# Designing a minibinder against a Mg chelatase-related domain

The target was the Mg chelatase-related protein C-terminal domain-containing protein from Actinobacteria bacterium BACL15 MAG-120619-bin91.

Target sequence: MDRIDLRVQVEPVGRVDMARNELGESSQVIRERVIAARQVAEKRFAGMGWSLNSQIPARALRSTFQPERGAMNFLHDELDREHITARGLHKIIRTSWSFADLHGHSVPTMQDVQDAHAMRGKVEA

Starting binder: SLKRILRELEKVFEEGVRKKESLASVQQAFIIIAIAFAEKEELEEVLKKIEELDRRYREALNQ

In silico complex, binder last:
């Protein structure tokens, strides 16, 4: 419950949705990508006592499992501007690891962090 | 819990299907949950839910 806070925003019914009319990737492609991403994460955490990105302890987020430096600078700026809380920072980092695993990145990039930040929505509780 | 989060997302997904909204963001949320949260025993259930909702969406678009 308090490890990842996902706030999903649905685009208003409207003009853009009528033009697309699709969900994106097929479910079979999605299955294959999810399984691959899970295997990357499980290998990464071998021997550490957890197996899921949602389970990364806070101390590890501050050391071994930080995103790339530019992405961390962006998050610290967001924290300084009070757009996110410290708990929100940790949740965004955990989510960014899942985006990295999906995208084949060894550490979360700026884009992975931005995707994770957007998924939480614009207000952090 | 994971099951509560999935039920909430499914409700948003189903309402979007009825209204023929773009559901790419909801689909991506299911994918991230499957990668980040699903215990080994839960993963197949989450993947099957993704597949079921995709099928229902495509069926609704055909009508």
């Amino acid at each position: 419950m308090d490890r990842i806070d996902l706030r999903v925003q649905v685009e208003p019914v409207g003009r853009v949705d009528m033009a697309r009319n699709e969900l994106g990737e097929s479910s079979q492609v999605i299955r294959e990508r999810v399984i691959a991403a899970r295997q990357v994460a499980e290998k990464r955490f071998a021997g550490m006592g957890w197996s899921l990105n949602s389970q990364i302890p806070a101390r590890a987020l501050r050391s071994t499992f930080q995103p790339e430096r530019g992405a961390m600078n962006f998050l610290h700026d967001e924290l300084d501007r009070e757009h996110i809380t410290a708990r929100g920072l940790h949740k965004i980092i955990r989510t960014s690891w899942s985006f990295a695993d999906l995208h084949g990145h060894s550490v979360p990039t700026m884009q992975d962090v931005q995707d994770a930040h957007a998924m939480r929505g614009k207000v952090e509780a | 819990s994971l099951k509560r989060i999935l039920r909430e997302l499914e409700k948003v997904f189903e309402e979007g299907v009825r209204k023929k909204e773009s559901l790419a963001s909801v689909q991506q949320a299911f994918i991230i949950i499957a990668i980040a949260f699903a215990e080994k025993e839960e993963l197949e259930e989450v993947l099957k839910k993704i597949e079921e909702l995709d099928r229902r969406y495509r069926e609704a678009l055909n009508q």

All structures and effects on binding described here were computed, not measured.

## Step 1: K19H

With K19H in place, the binder was predicted to match the starting design. Neither side chain at this helix 1 position held a steady target contact. A few contacts rearranged elsewhere to no net effect, and K19 stayed.

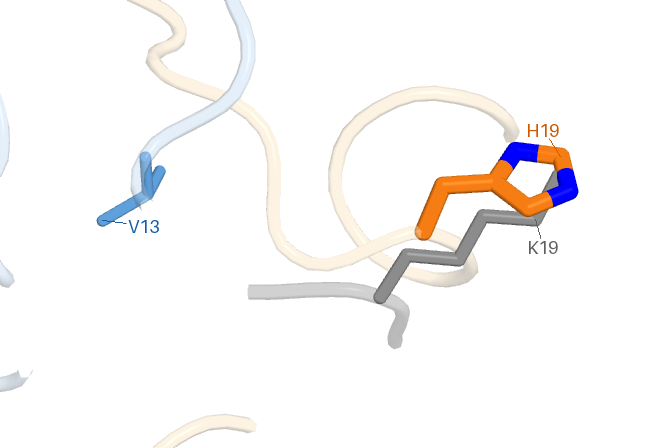
K19H near target V13, with the old side chain in gray, the new one in orange and the target in blue. These views use one predicted model apiece and draw its polar contacts as dashes; the description keeps to bonds found in a majority of the models.

## Step 2: Q28L

Predicted affinity rose with Q28L, which gave a new running best. In helix 2, glutamine and leucine both lay against target F99 and M119. With the partners unchanged, the gain probably came from chemistry: leucine covers a hydrophobic surface without burying a polar amide.

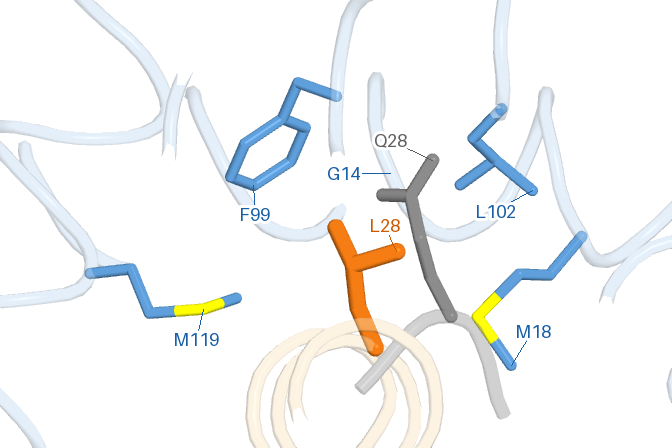
Q28L with target G14, M18, F99, L102 and M119.

## Step 3: E39T

Carrying E39T, the binder was modelled to bind about as well as the running best. Glutamate, in the loop after helix 2, had hydrogen-bonded to target Q55, whereas threonine only grazed target R38 and L52. That bond seemed dispensable, though E39 was retained.

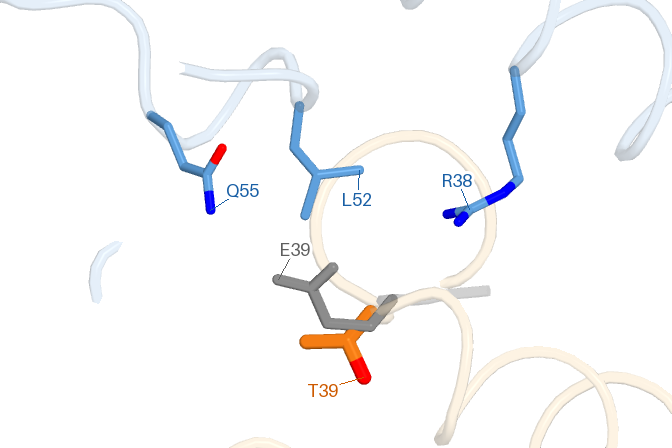
E39T beside target R38, L52 and Q55.

## Step 4: A34L

With A34L, the binder was predicted to outperform the running best by a wide margin, and the mutation was kept. This helix 2 position preserved its backbone hydrogen bond to target R38, while the longer side chain now reached target V34.

The binder also shifted. Its L23 and Q27 met target G24, and Q27 hydrogen-bonded to the backbone of target E25, while its I35 and L43 lost contact with target V34 and R38, respectively. Both the leucine's hydrophobic packing and the new seating may have contributed.

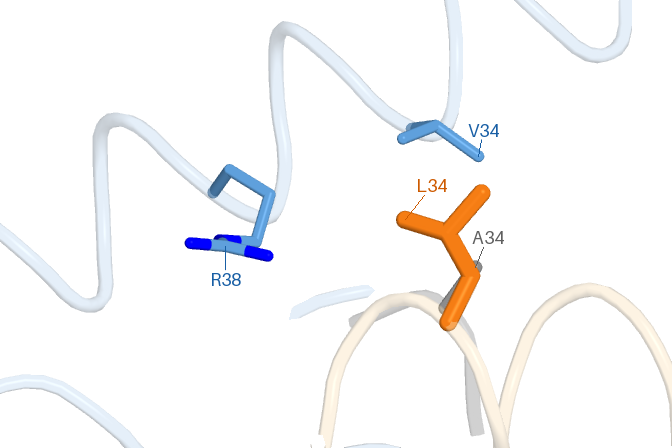
A34L with target V34 and R38.

## Step 5: A24L and A38W

Computed affinity fell sharply with A24L and A38W, and both were discarded. In helix 2, L24 rested on target G24, which alanine had only brushed. In the loop, W38 kept the backbone hydrogen bond to target R38 and added packing against it.

However, binder L34 lost its own bond to that arginine, and binder E51 lost its salt bridge to target R31. The bulky tryptophan may have disturbed the fit, but its effect could not be separated from the leucine's.

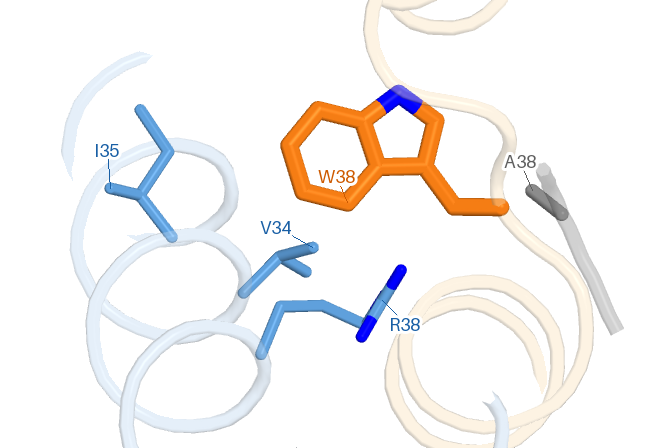
A38W with target V34, I35 and R38.

## Step 6: L23F and L47E

Carrying L23F and L47E, the binder was expected to bind more weakly than the running best, so neither was kept. In helix 2, phenylalanine touched target L23 and G24, just as leucine had. In helix 3, E47 gave up packing on target V34 but gained a hydrogen bond to target S27 and a salt bridge to target R31.

Meanwhile, binder E44 lost its bridge to R31, and binder L34 its bond to target R38. The new glutamate may simply have replaced an existing charge pair at the cost of hydrophobic contact, although the phenylalanine could also have been responsible.

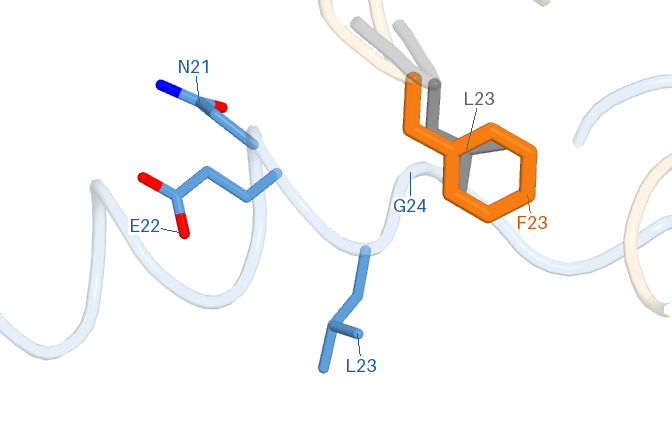
L23F beside target N21, E22, L23 and G24.

## Step 7: K48E

With K48E in place, the binder matched the running best in the prediction. This helix 3 position had no lasting target contact with either residue, which probably explains why reversing the charge mattered so little. K48 remained.

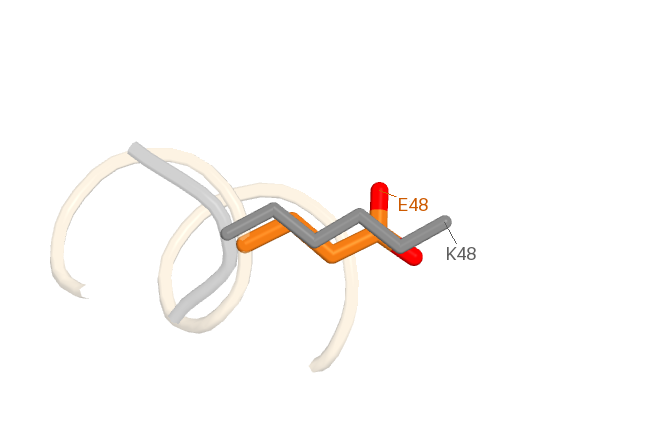
K48E, with no target residue close enough to be drawn.

## Step 8: E39R

Predicted affinity stayed flat for E39R, and it was not adopted. The loop glutamate had been touching target L52 and hydrogen-bonding to Q55; arginine only skimmed target R38 and L52. As with threonine, losing the bond had little apparent cost.

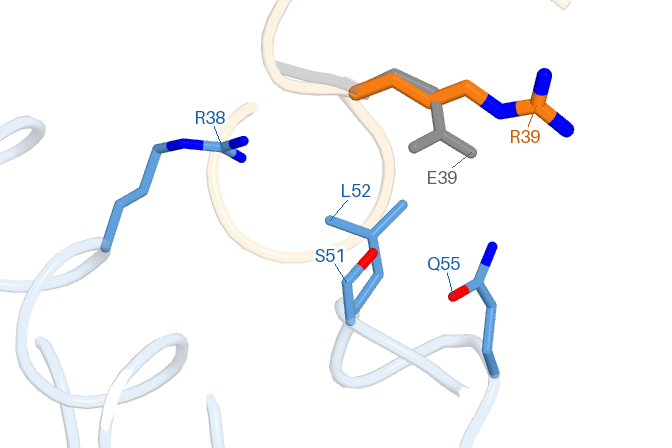
E39R with target R38, S51, L52 and Q55.

## Step 9: K11R and I32S

Carrying K11R and I32S, the binder formed a much weaker modelled interaction than the running best, and both were dropped. In helix 1, K11 had scarcely reached target E124, and arginine made no steady contact.

In helix 2, I32 had nestled against target S98, F99 and M119, whereas serine reached only F99. Binder Q27 also lost packing, and binder L34 its bond to target R38. A small polar residue on this largely hydrophobic patch was the likelier cause, though I32S was not tested alone.

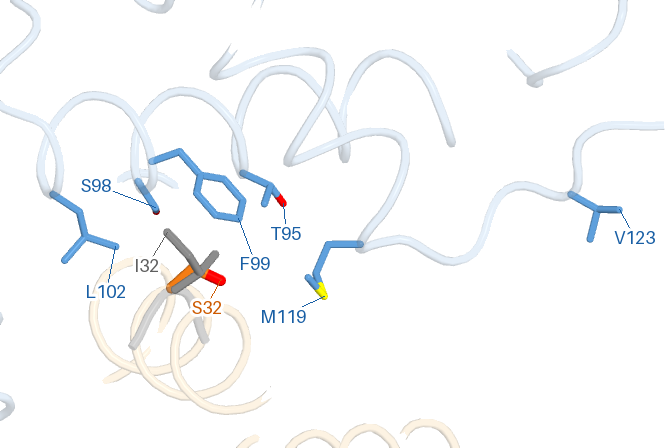
I32S with target T95, S98, F99, L102, M119 and V123.

## Step 10: E21Q

With E21Q, the binder was predicted to perform like the running best. Removing the charge from the loop before helix 2 broke a salt bridge to target K122. Exposed ion pairs often contribute little because water competes for them, which may have applied here. E21 was kept.

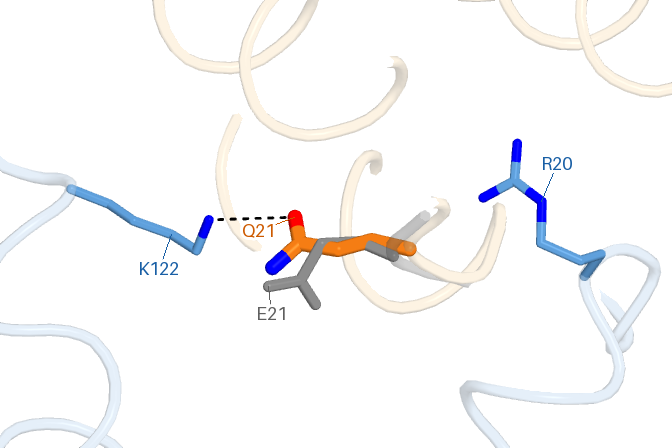
E21Q near target R20 and K122.

## Step 11: N62D

Computed affinity was essentially unchanged by N62D. At the end of helix 3, neither asparagine nor aspartate engaged the target consistently, so the added charge had no evident partner. N62 stayed.

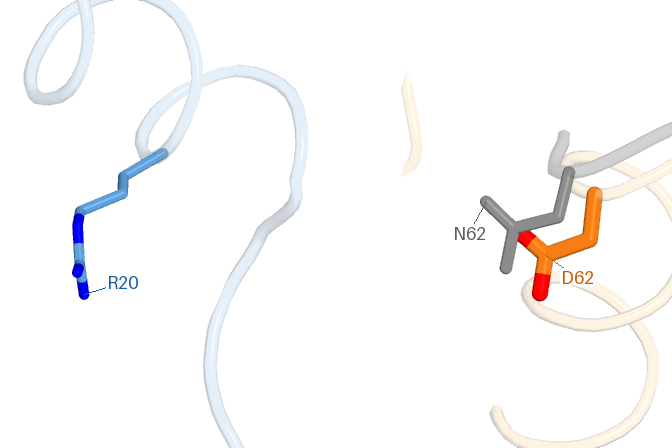
N62D near target R20.

## Step 12: R4A

Carrying R4A, the binder was expected to hold the target about as well as the running best. This helix 1 arginine had no stable target contact to lose, and alanine added none. The mutation was set aside.

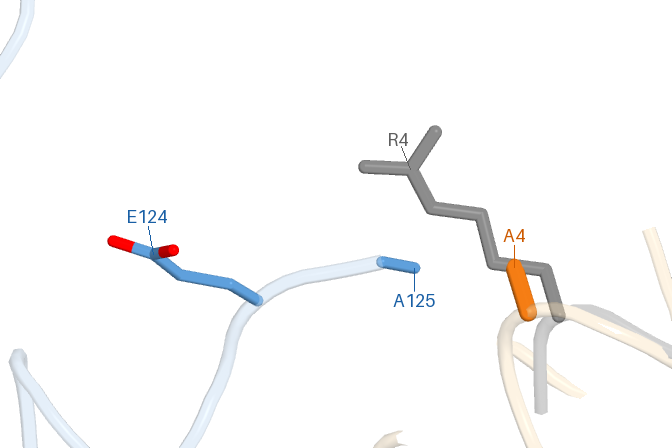
R4A near target E124 and A125.

## Step 13: L47F

With L47F in place, the binder drew level with the running best in the prediction. Phenylalanine lay against target R31 and V34 as leucine had, while binder I35 and L43 regained contact with target V34 and R38, respectively. This helix 3 site apparently accepted either hydrophobic residue, and L47 remained.

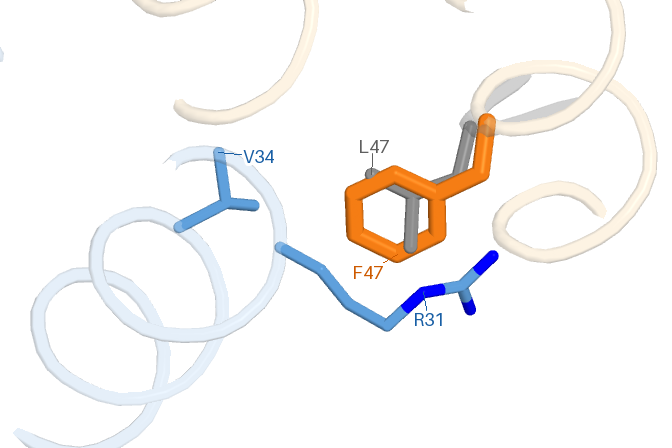
L47F against target R31 and V34.

## Step 14: I31K and A36S

Predicted affinity went up with I31K and A36S, and this helix 2 pair entered the running best. K31 preserved isoleucine's packing on target I30, V34 and L102 and added a salt bridge to target E25, despite approaching the positive target R33. Lysine can do both because its charge sits at the end of a long hydrocarbon stem.

S36 retained alanine's backbone hydrogen bonds with target S54 and added a hydrogen bond to target S98. Binder A24 also met target N21. Each mutation thus added a polar contact while keeping the old ones, and either or both could account for the gain.

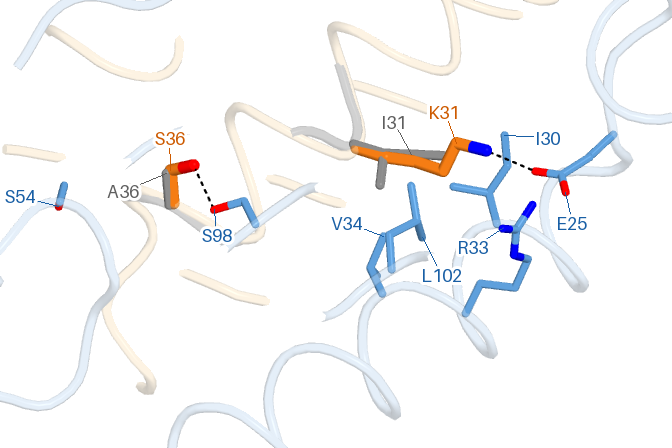
I31K and A36S with target E25, I30, R33, V34, S54, S98 and L102.

## Step 15: A38K

Carrying A38K, the binder was modelled to bind far more weakly than the running best, so A38 stayed. Lysine touched target L52, but the loop's backbone hydrogen bond to target R38 disappeared. Binder S36 lost its backbone-to-backbone bond with target S54, and binder F37 and E39 lost packing on target S54 and L52, respectively.

Together with the tryptophan variant, this suggested that the turn accommodates large side chains poorly. Lysine's charge near target R38 may have added to the penalty.

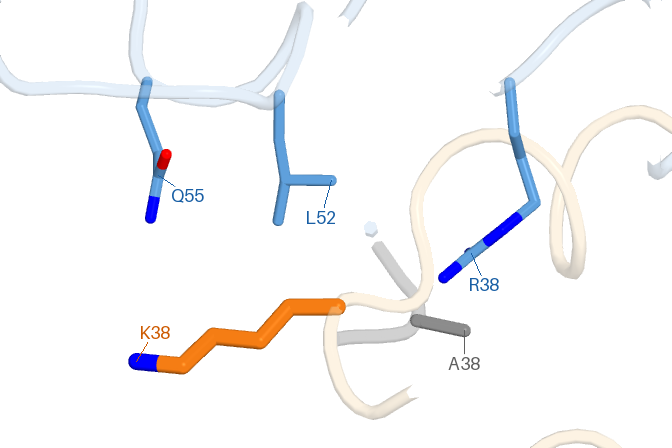
A38K with target R38, L52 and Q55.

## Step 16: L43Q

With L43Q, the binder was predicted to equal the running best. In helix 3, glutamine kept leucine's packing on target R38 and added a hydrogen bond to it, as did the backbone of binder E39. The new bonds may only have repaid the cost of shedding water, and L43 was retained.

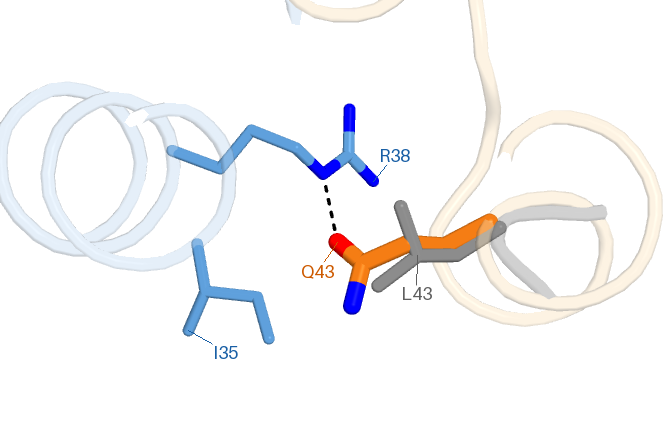
L43Q beside target I35 and R38.

## The final design

The best design came from step 14 and carried Q28L, I31K, A34L and A36S, all in helix 2. It was predicted to bind far better than the start, with a confidently modelled interface.

Final binder: SLKRILRELEKVFEEGVRKKESLASVQLAFKIILISFAEKEELEEVLKKIEELDRRYREALNQ

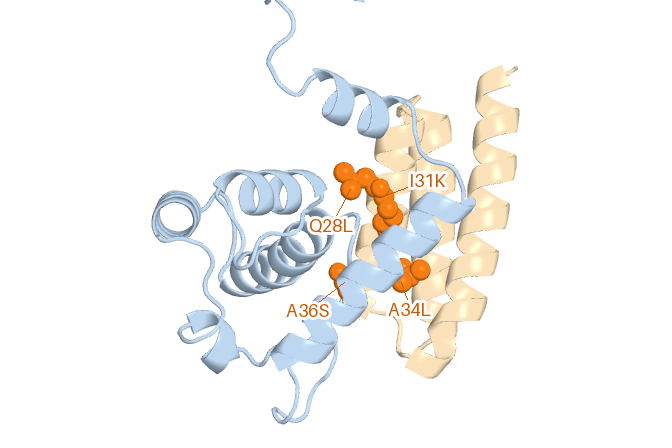
The final complex, with the target pale blue, the binder pale orange and the side chains that differ from the start as orange spheres.

## What this target wants

The predictions favored a largely hydrophobic face on binder helix 2: L28 and I32 against target F99 and M119, L34 against target V34, and I35 against target V34, A37, S98 and L102. Alongside these, they favored the pairing of binder K31, reaching target E25, with binder S36, bonding to target S98.

They also favored a small residue at binder position 38, with backbone hydrogen bonds from binder 34 and 38 to target R38 and from binder 36 to target S54. Every variant predicted to bind worse lost at least one of these bonds. Binder position 47 accepted leucine or phenylalanine against target R31, while the changes tried at binder 4, 19, 21, 39, 43, 48 and 62 made little difference.

The clearest thing to avoid was lysine at binder position 38. Tryptophan there, serine at 32 and glutamate at 47 were also suspect, though each was seen only alongside another mutation.